The target was photosystem I assembly protein Ycf3 from Thermosynechococcus vestitus.

Target sequence: MPRSQRNDNFIDKTFTVMADLILKVLPTSSQSKTAFAYYRDGMSAQADGEYAEALENYQAALELEEDPTDRSYILYNIGLIHASNGEHEKALEYYHQALELNPRMPQALNNIAVIYHYLGTQAEEQQRLEEAEQFFDRAADYWKRAIQLAPNNYIEAQNWLKTTGRSNIDVYF

Starting nanobody, numbered sequentially along the chain: DVQLVESGGGLVQAGGSLRLSCAASGFTFSSAVMYWGRQAPGKGREWVSDISRTGGAIYYASSVKGRFTISRDNAKNTLYLQMNNLKPEDTALYYCVKESIPSLTPDLIVWGQGTQVTVSS

The predicted pose of the binder on its target:
Amino acid sequence: MPRSQRNDNFIDKTFTVMADLILKVLPTSSQSKTAFAYYRDGMSAQADGEYAEALENYQAALELEEDPTDRSYILYNIGLIHASNGEHEKALEYYHQALELNPRMPQALNNIAVIYHYLGTQAEEQQRLEEAEQFFDRAADYWKRAIQLAPNNYIEAQNWLKTTGRSNIDVYF
Amino acid sequence: DVQLVESGGGLVQAGGSLRLSCAASGFTFSSAVMYWGRQAPGKGREWVSDISRTGGAIYYASSVKGRFTISRDNAKNTLYLQMNNLKPEDTALYYCVKESIPSLTPDLIVWGQGTQVTVSS
């Protein structure tokens, strides 16, 4: 059963990006066991806020881990660290690398949407309204994909889609 | 100067097929997420399908899943949409769209001019 990490508010004051650290089952190969130890130590350091240590462990885990799904979790956790540091471009890069390996990761899709929503909010505050709409529309696209994968999650995003008229025709007929 | 030039649209009878192409220039094509959007007359924009930079992640709107296939050729800087079993409700202007993930500037998302697809019943 997955174990939740503590809830962090690190990139969008309107939406909370939640860090979910997943403790996978014990690996069956000696190389996978070594990669898992680095992954576990990275997760422990990240939970303690020791981001430099977490990144070192995650890089070591990536050098050894061959399974695409497990690699995608490591990449996602690296993205969370960069998002926590306000490094949005790096966070997006790591989330997309995770999705290349594991397209069915609603957490990464959600966190991309949160970054785009934040950018939309910033543009709106600066009166760059056309740019804000482009960012909000792209946030909606990513949230719809995350919701397709996990329809009982992301309730705040679902409400935002409804109130802004972006949930569209599928909601009504 | 980012340019996205769509082609391959036209008039087709229901049940038919079309293959759309999007020729891209002015950016590193292989570093961008690419997608197709469409807009039917008098309606809002609709996302159709995404493809990741390497093609490892592909997503479809539920309305087109199983009928449309997105692909890319990074050596030719070209995005494709194979549309099979076309229906009248697929009638729209189809747009190729670039999303450059390492950049958060206003040119992060760029639309082409579009190619018209009309499906007669």

Every structure and binding effect described here was predicted by computation, and none was measured.

The first mutant combined V33T, T54R and S103Q, and its predicted binding was greatly reduced relative to the starting nanobody. Binder Thr54 in CDR2 had rested against target Glu100, hydrogen bonding through both backbone and side chain, while binder Val33 and Ser103 only grazed the target. Arginine might seem a natural partner for glutamate, but the mutant could not be placed reliably, and no single substitution could be blamed.

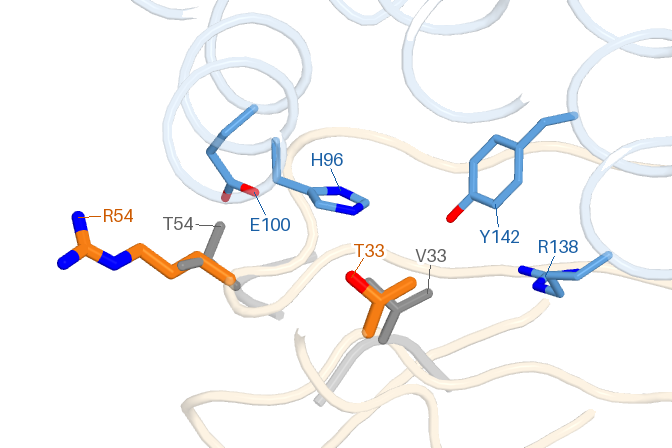
T54R and V33T near target His96, Glu100, Arg138 and Tyr142, with old side chains in gray, new ones in orange and target residues in blue. Each close-up shows one of several predicted models, with close polar atoms joined by dashes; the text goes by what most predictions agree on, which may be fewer bonds.

A57Y, made alone, was expected to reduce affinity sharply. The methyl group of binder Ala57 had sat against Pro103 in a target loop, and with tyrosine there no convincing complex emerged. The likeliest reading was that CDR2 lay too close to this loop to accommodate an aromatic ring.

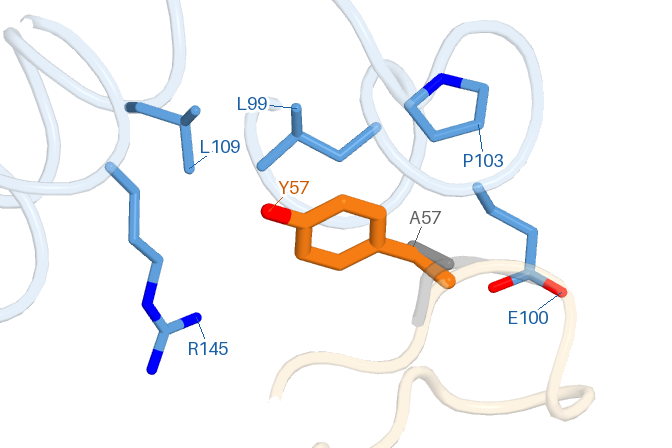
A57Y with target Leu99, Glu100, Pro103, Leu109 and Arg145.

With A57G, predicted binding was essentially unchanged. Glycine only brushed target Glu100 and Pro103, and neighboring binder Gly56 lost its backbone hydrogen bond to Glu100. New contacts elsewhere, including a salt bridge from binder Arg45 to target Asp141, may have compensated. The methyl group appeared dispensable, but the starting nanobody remained the current lead.

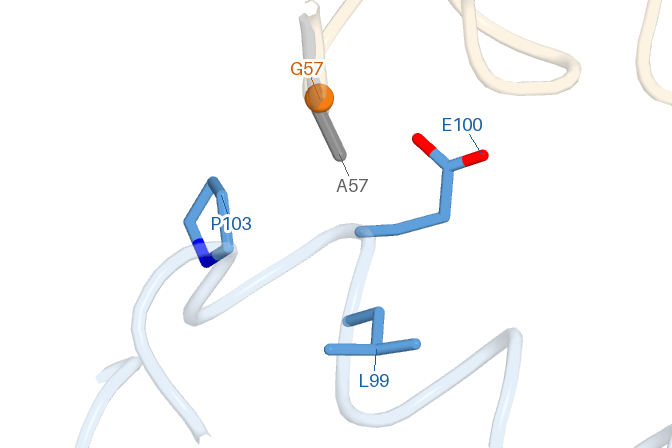
A57G beside target Leu99, Glu100 and Pro103.

The mutant carrying S52H, I101T and P102Y was inferior by the score. Binder His52 lay against target His96, Leu99 and Glu100 but lacked serine's hydrogen bond to Glu100, and binder Thr54 lost its bonds to that residue too. In CDR3, Thr101 kept target His96 but let go of Leu92, and Tyr102 made only glancing contact. Gains such as a salt bridge from binder Arg53 to target Glu100 apparently did not cover these losses.

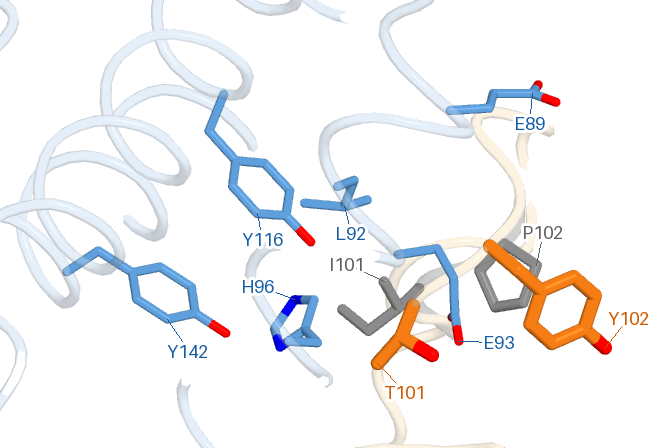
I101T and P102Y with target residues including Glu89, Leu92, Glu93 and His96.

S52K, I101Q and S103R together greatly reduced predicted binding. Binder Ser52 had hydrogen bonded to target Glu100, and binder Ile101 had covered target Leu92 and His96. Long polar side chains plausibly suited neither site, although the mutant gave no dependable structure in which to check this.

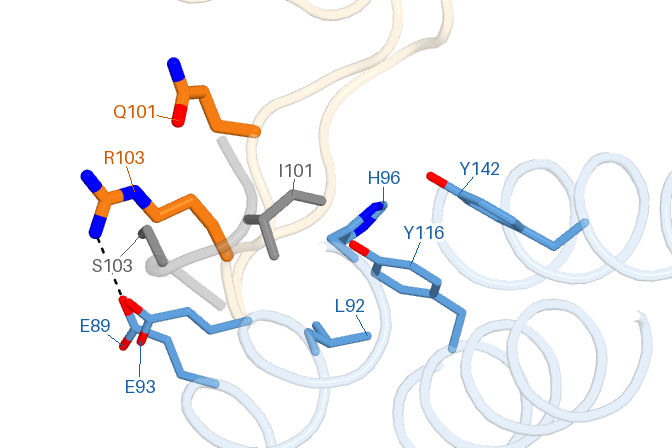
I101Q and S103R with target residues including Glu89, Leu92, Glu93 and His96.

Next came G56K, P102R and I109D, a combination far inferior by the score. Binder Gly56 had offered a backbone hydrogen bond to target Glu100, while binder Pro102 and Ile109 had leaned on target Glu89 and Arg138, respectively. Each new charge was opposite to that of the old partner, yet no clear binding mode was found. Matching charges on paper was evidently not enough.

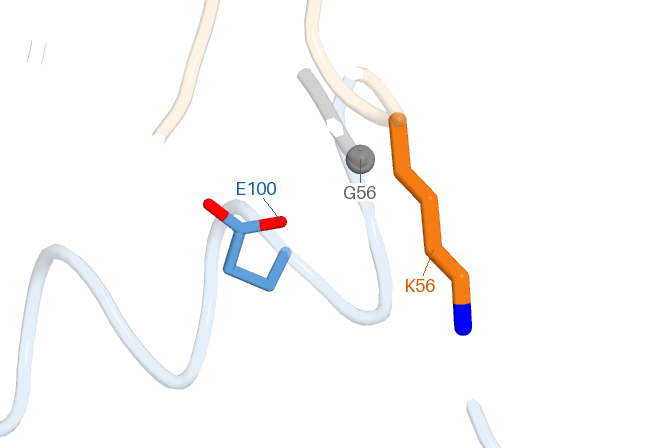
G56K beside target Glu100.

With Y35E, P102R and I109M, predicted binding was steeply reduced, and the nanobody's position became uncertain. Binder Tyr35 and Ile109 had both lain against target Arg138. Losing the aromatic ring may have removed support for that arginine, though P102R, shared with the previous mutant, was an equally reasonable suspect.

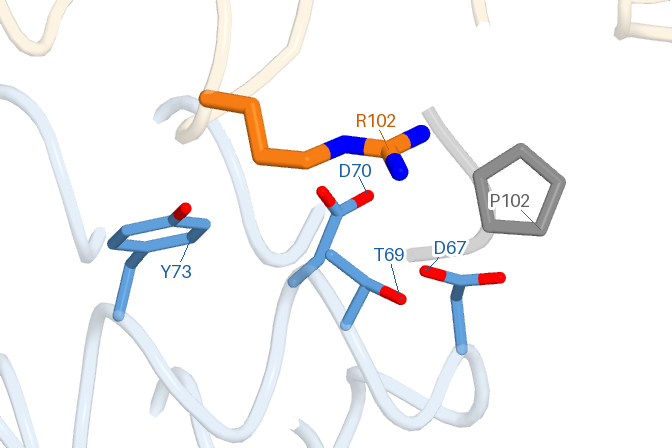
P102R near target Asp67, Thr69, Asp70 and Tyr73, with the old binder laid onto the new pose.

R53A, I101L and P106L left predicted binding about the same and were not kept. The nanobody shifted on the target. Binder Ala53 retained a backbone hydrogen bond to target Glu100 but gave up the salt bridge to Glu93, and binder Leu101 met target Glu89 and Leu92 instead of Leu92 and His96. Where binder Pro106 had made no lasting contact, Leu106 reached target Leu119 and formed a backbone hydrogen bond to Arg128. Binder Leu108, however, left target Phe135, and gains and losses seemed to cancel.

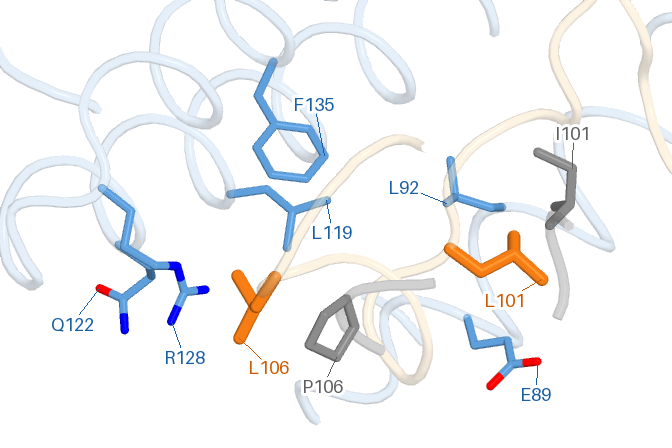
I101L and P106L near target Glu89, Leu92, Leu119 and Arg128, with the old binder superimposed on the new pose.

The combination of I101L, L108P and I109G was expected to reduce affinity greatly. Binder Leu108 had rested on target Phe135 and binder Ile109 on target Arg138, and the mutant had no well-defined placement. Since I101L had just been tolerated in other company, suspicion fell on the other two substitutions. A proline followed by a glycine would strip away hydrophobic surface and could also redirect the backbone at the end of CDR3.

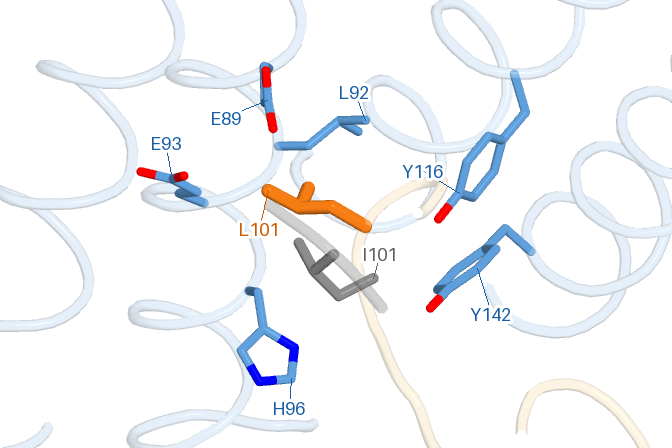
I101L with target residues including Glu89, Leu92, Glu93 and His96.

Three adjacent CDR3 substitutions, L104I, T105S and P106V, were expected to enhance affinity, and this mutant became the current lead. Binder Leu104 had touched only target Glu89, whereas Ile104 nestled against target His88, Glu89 and Leu119 and added a backbone hydrogen bond to Glu89. Binder Ser105 and Val106 merely skimmed the surface. The contacts pointed to a better fit for isoleucine, but removing a proline could also have let the loop settle differently.

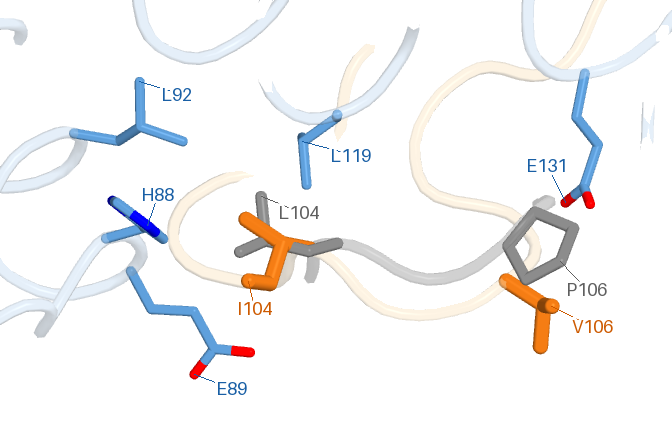
L104I and P106V with target His88, Glu89, Leu92, Leu119 and Glu131.

Adding V33I, T54D and L108F to that background gave a mutant superior by the score, and all three were carried forward. Binder Ile33 made firm contact with target His96, which valine had only grazed. Binder Phe108 kept leucine's partner, target Phe135, and extended to target Tyr116 and Gln134, a largely aromatic patch that should suit a flat ring. The CDR2 change looked less favorable, since binder Asp54 put a negative charge beside target Glu100, and the hydrogen bonds to that glutamate from binder positions 52, 53, 54 and 56 disappeared. Binder Arg53 did gain a salt bridge to it. Broader packing may have outweighed a cost at position 54, but the three effects could not be separated.

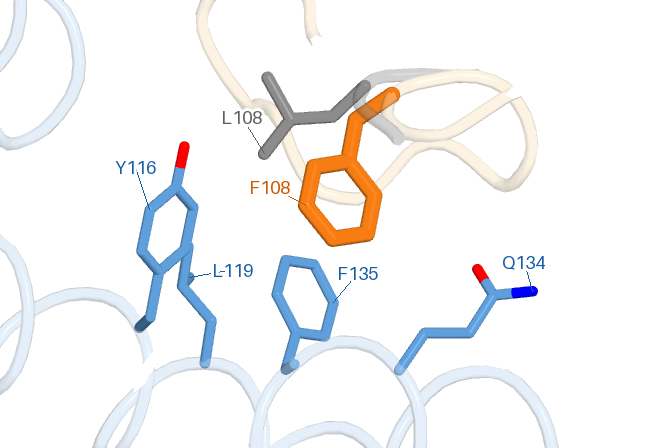
L108F with target Tyr116, Leu119, Gln134 and Phe135.

With the single substitution S105N, predicted binding was improved, making this mutant the current lead. Binder Ser105 had only brushed target Glu131, and the asparagine made no persistent contact with the target at all. The gain belonged to this substitution, but its contacts did not explain it. An influence on the conformation of CDR3 was one possibility, as asparagine is often comfortable in turns.

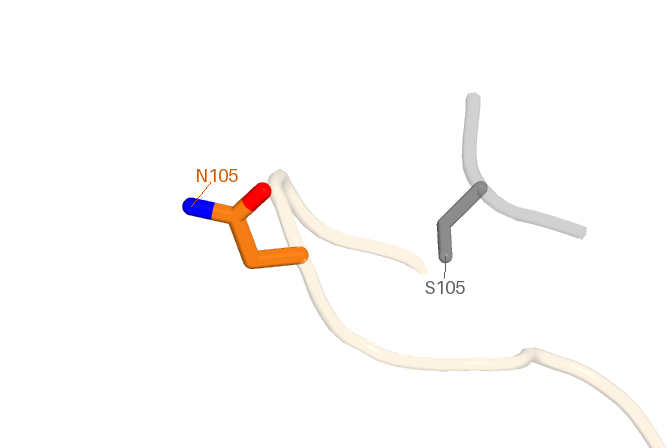
S105N, with the old binder laid onto the new pose and no target residue near enough to be drawn.

I33L, A57M and F108P produced a mutant far inferior by the score. In the current lead, binder Ile33 lay on target His96, binder Ala57 on target Pro103, and binder Phe108 among target Tyr116, Gln134, Phe135 and Arg138. With all three replaced, no trustworthy complex was obtained. Proline could hardly have covered the same surface as the phenyl ring, and methionine may have crowded position 57 as tyrosine seemed to have done.

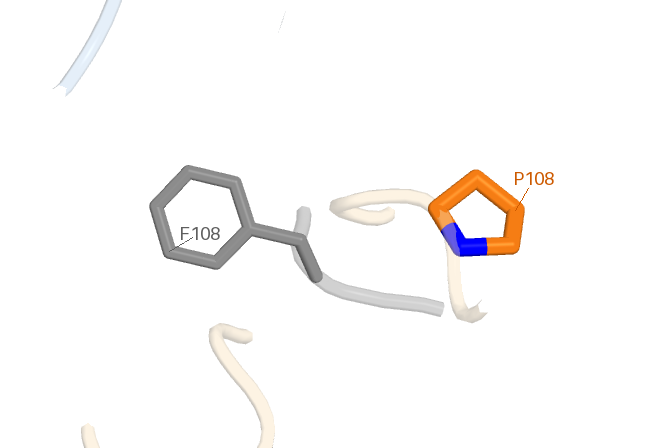
F108P, with the old binder superimposed on the new pose and no target residue within drawing range.

For R53A, S103K and F108P, predicted binding was greatly reduced, and the binding mode was unresolved. Binder Arg53 had bridged to both target Glu93 and Glu100, which alanine could not do, while binder Ser103 had made only slight contact with target Glu89. R53A had been tolerated in an earlier combination, but the arginine may have mattered more once binder Asp54 sat next to Glu100. The loss of the binder's Phe108 ring offered another explanation.

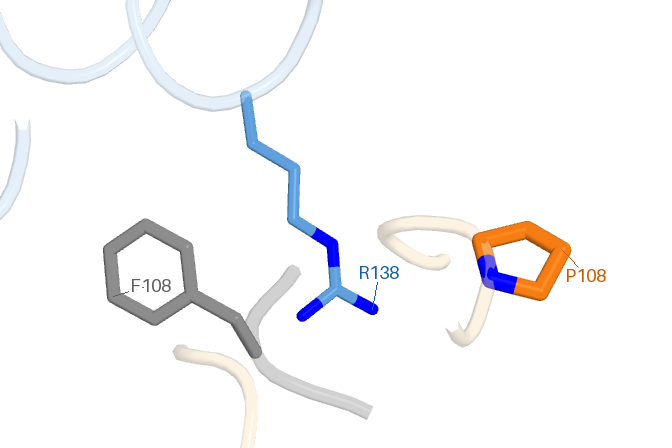
F108P near target Arg138, with the old binder laid onto the new pose.

Y35D, R53N and P102L were together expected to reduce affinity by a wide margin. In the current lead, binder Pro102 no longer leaned on target Glu89 but sat against target Tyr116, Leu119 and Phe135, where its compact ring may have fitted better than a leucine could. The mutant also gave up the binder's Tyr35 ring on target Arg138 and the positive charge that paired with target Glu93 and Glu100. It yielded no reliable structure, and any of these losses could have been responsible.

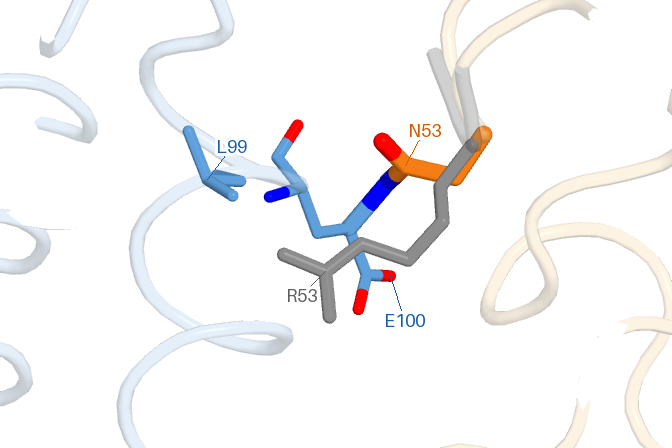
R53N near target Leu99 and Glu100, with the old binder overlaid on the new pose.

A mutant with S52N, G56E and I109N was far inferior by the score and could not be positioned with any certainty. The old contacts explained little, because binder Ser52 and Gly56 had only skimmed the region of target Glu100, and binder Ile109 had scarcely reached target Gln134. One possibility was that binder Glu56 added too much bulk and negative charge where binder Asp54 and target Glu100 already lay close together.

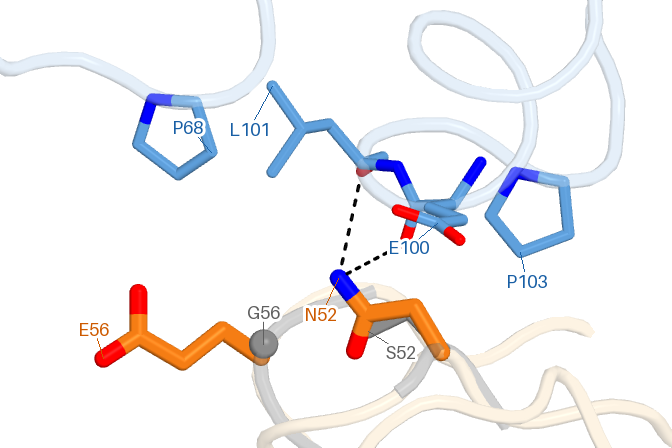
S52N and G56E near target Pro68, Glu100, Leu101 and Pro103, with the old binder laid onto the new pose.

I101L, V106L and F108P sharply reduced predicted binding, and the nanobody adopted a different pose. Binder Ile101 had spanned target Glu89, Leu92, Glu93 and His96, of which leucine kept only His96. Binder Pro108 just grazed target Arg138, leaving behind the patch that phenylalanine had covered. Binder Leu106 took over target Gln134 and Phe135, apparently without making up the difference. Every mutant with proline at position 108 had fared very poorly, although that substitution was never made alone.

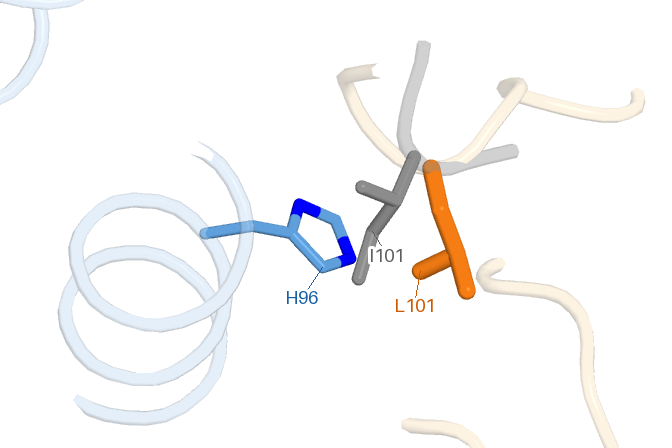
I101L beside target His96, with the old binder superimposed on the new pose.

E99Y, I101N and S103N were expected to reduce affinity severely, and no credible complex was found. Binder Glu99 had formed a salt bridge with target Arg138 and hydrogen bonds with target Tyr116 and Tyr142, a network that a bulky, neutral tyrosine was unlikely to reproduce. Asparagine at binder position 101 also put a polar amide where isoleucine had covered target Leu92 and His96. Either change might have been enough to unseat CDR3.

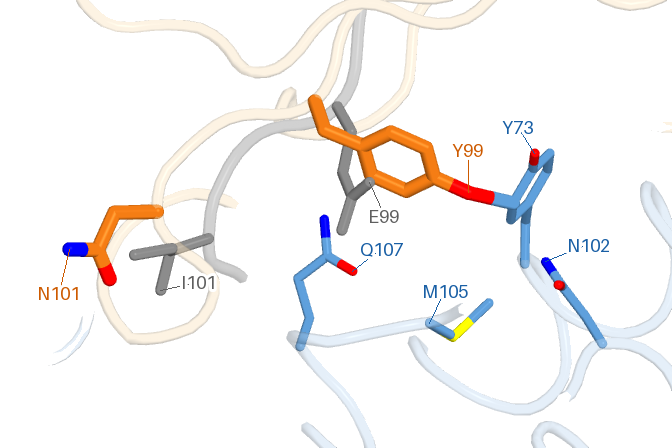
E99Y and I101N near target Tyr73, Asn102, Met105 and Gln107, with the old binder laid onto the new pose.

The best design overall was the one obtained with S105N. It differed from the starting nanobody by V33I, T54D, L104I, T105N, P106V and L108F, was far superior to it by the score, and had a confidently predicted interface.

Final sequence: DVQLVESGGGLVQAGGSLRLSCAASGFTFSSAIMYWGRQAPGKGREWVSDISRDGGAIYYASSVKGRFTISRDNAKNTLYLQMNNLKPEDTALYYCVKESIPSINVDFIVWGQGTQVTVSS

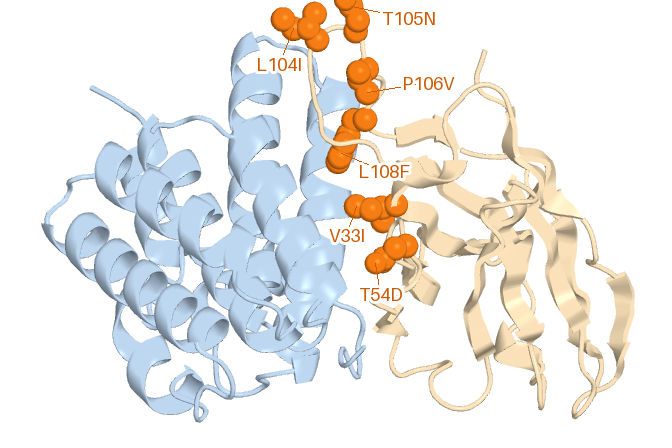
The whole final complex, with the target in pale blue, the binder in pale orange and the side chains that differ from the start as orange spheres.

Taken together, the predictions favored a binder that met this mostly helical face of Ycf3 with well-placed charges and hydrophobic packing beside them. Acidic side chains at binder positions 50 and 99 answered the target's arginines, with Asp50 pairing with target Arg138 and Arg145, and Glu99 with target Arg138, Tyr116 and Tyr142. The binder's aromatic Tyr35, Trp47 and Tyr59 lay against those same arginines, and its Arg53 bridged target Glu93 and Glu100. Binder positions 47, 50 and 59 were never varied, so their importance was inferred from contacts alone.

For packing, the predictions favored branched aliphatic side chains at binder positions 33 and 101, over target His96 and, for the latter, Leu92. They also favored binder Pro102 and an aromatic ring at position 108 against target Tyr116 and Phe135. Binder position 57 appeared to need a small residue, alanine or glycine, next to target Pro103. Ile104, Asn105 and Val106 were preferred in CDR3, perhaps for the loop shape they gave, since none was among the main contacts of the final complex.

The clearest thing to avoid was a bulky ring at binder position 57. With less certainty, because they came only in combinations, the predictions also disfavored proline at 108, polar residues at 101, acidic residues at 35, replacement of Glu99 or Pro102, and long basic side chains added to CDR2 or CDR3, even where a target glutamate lay nearby.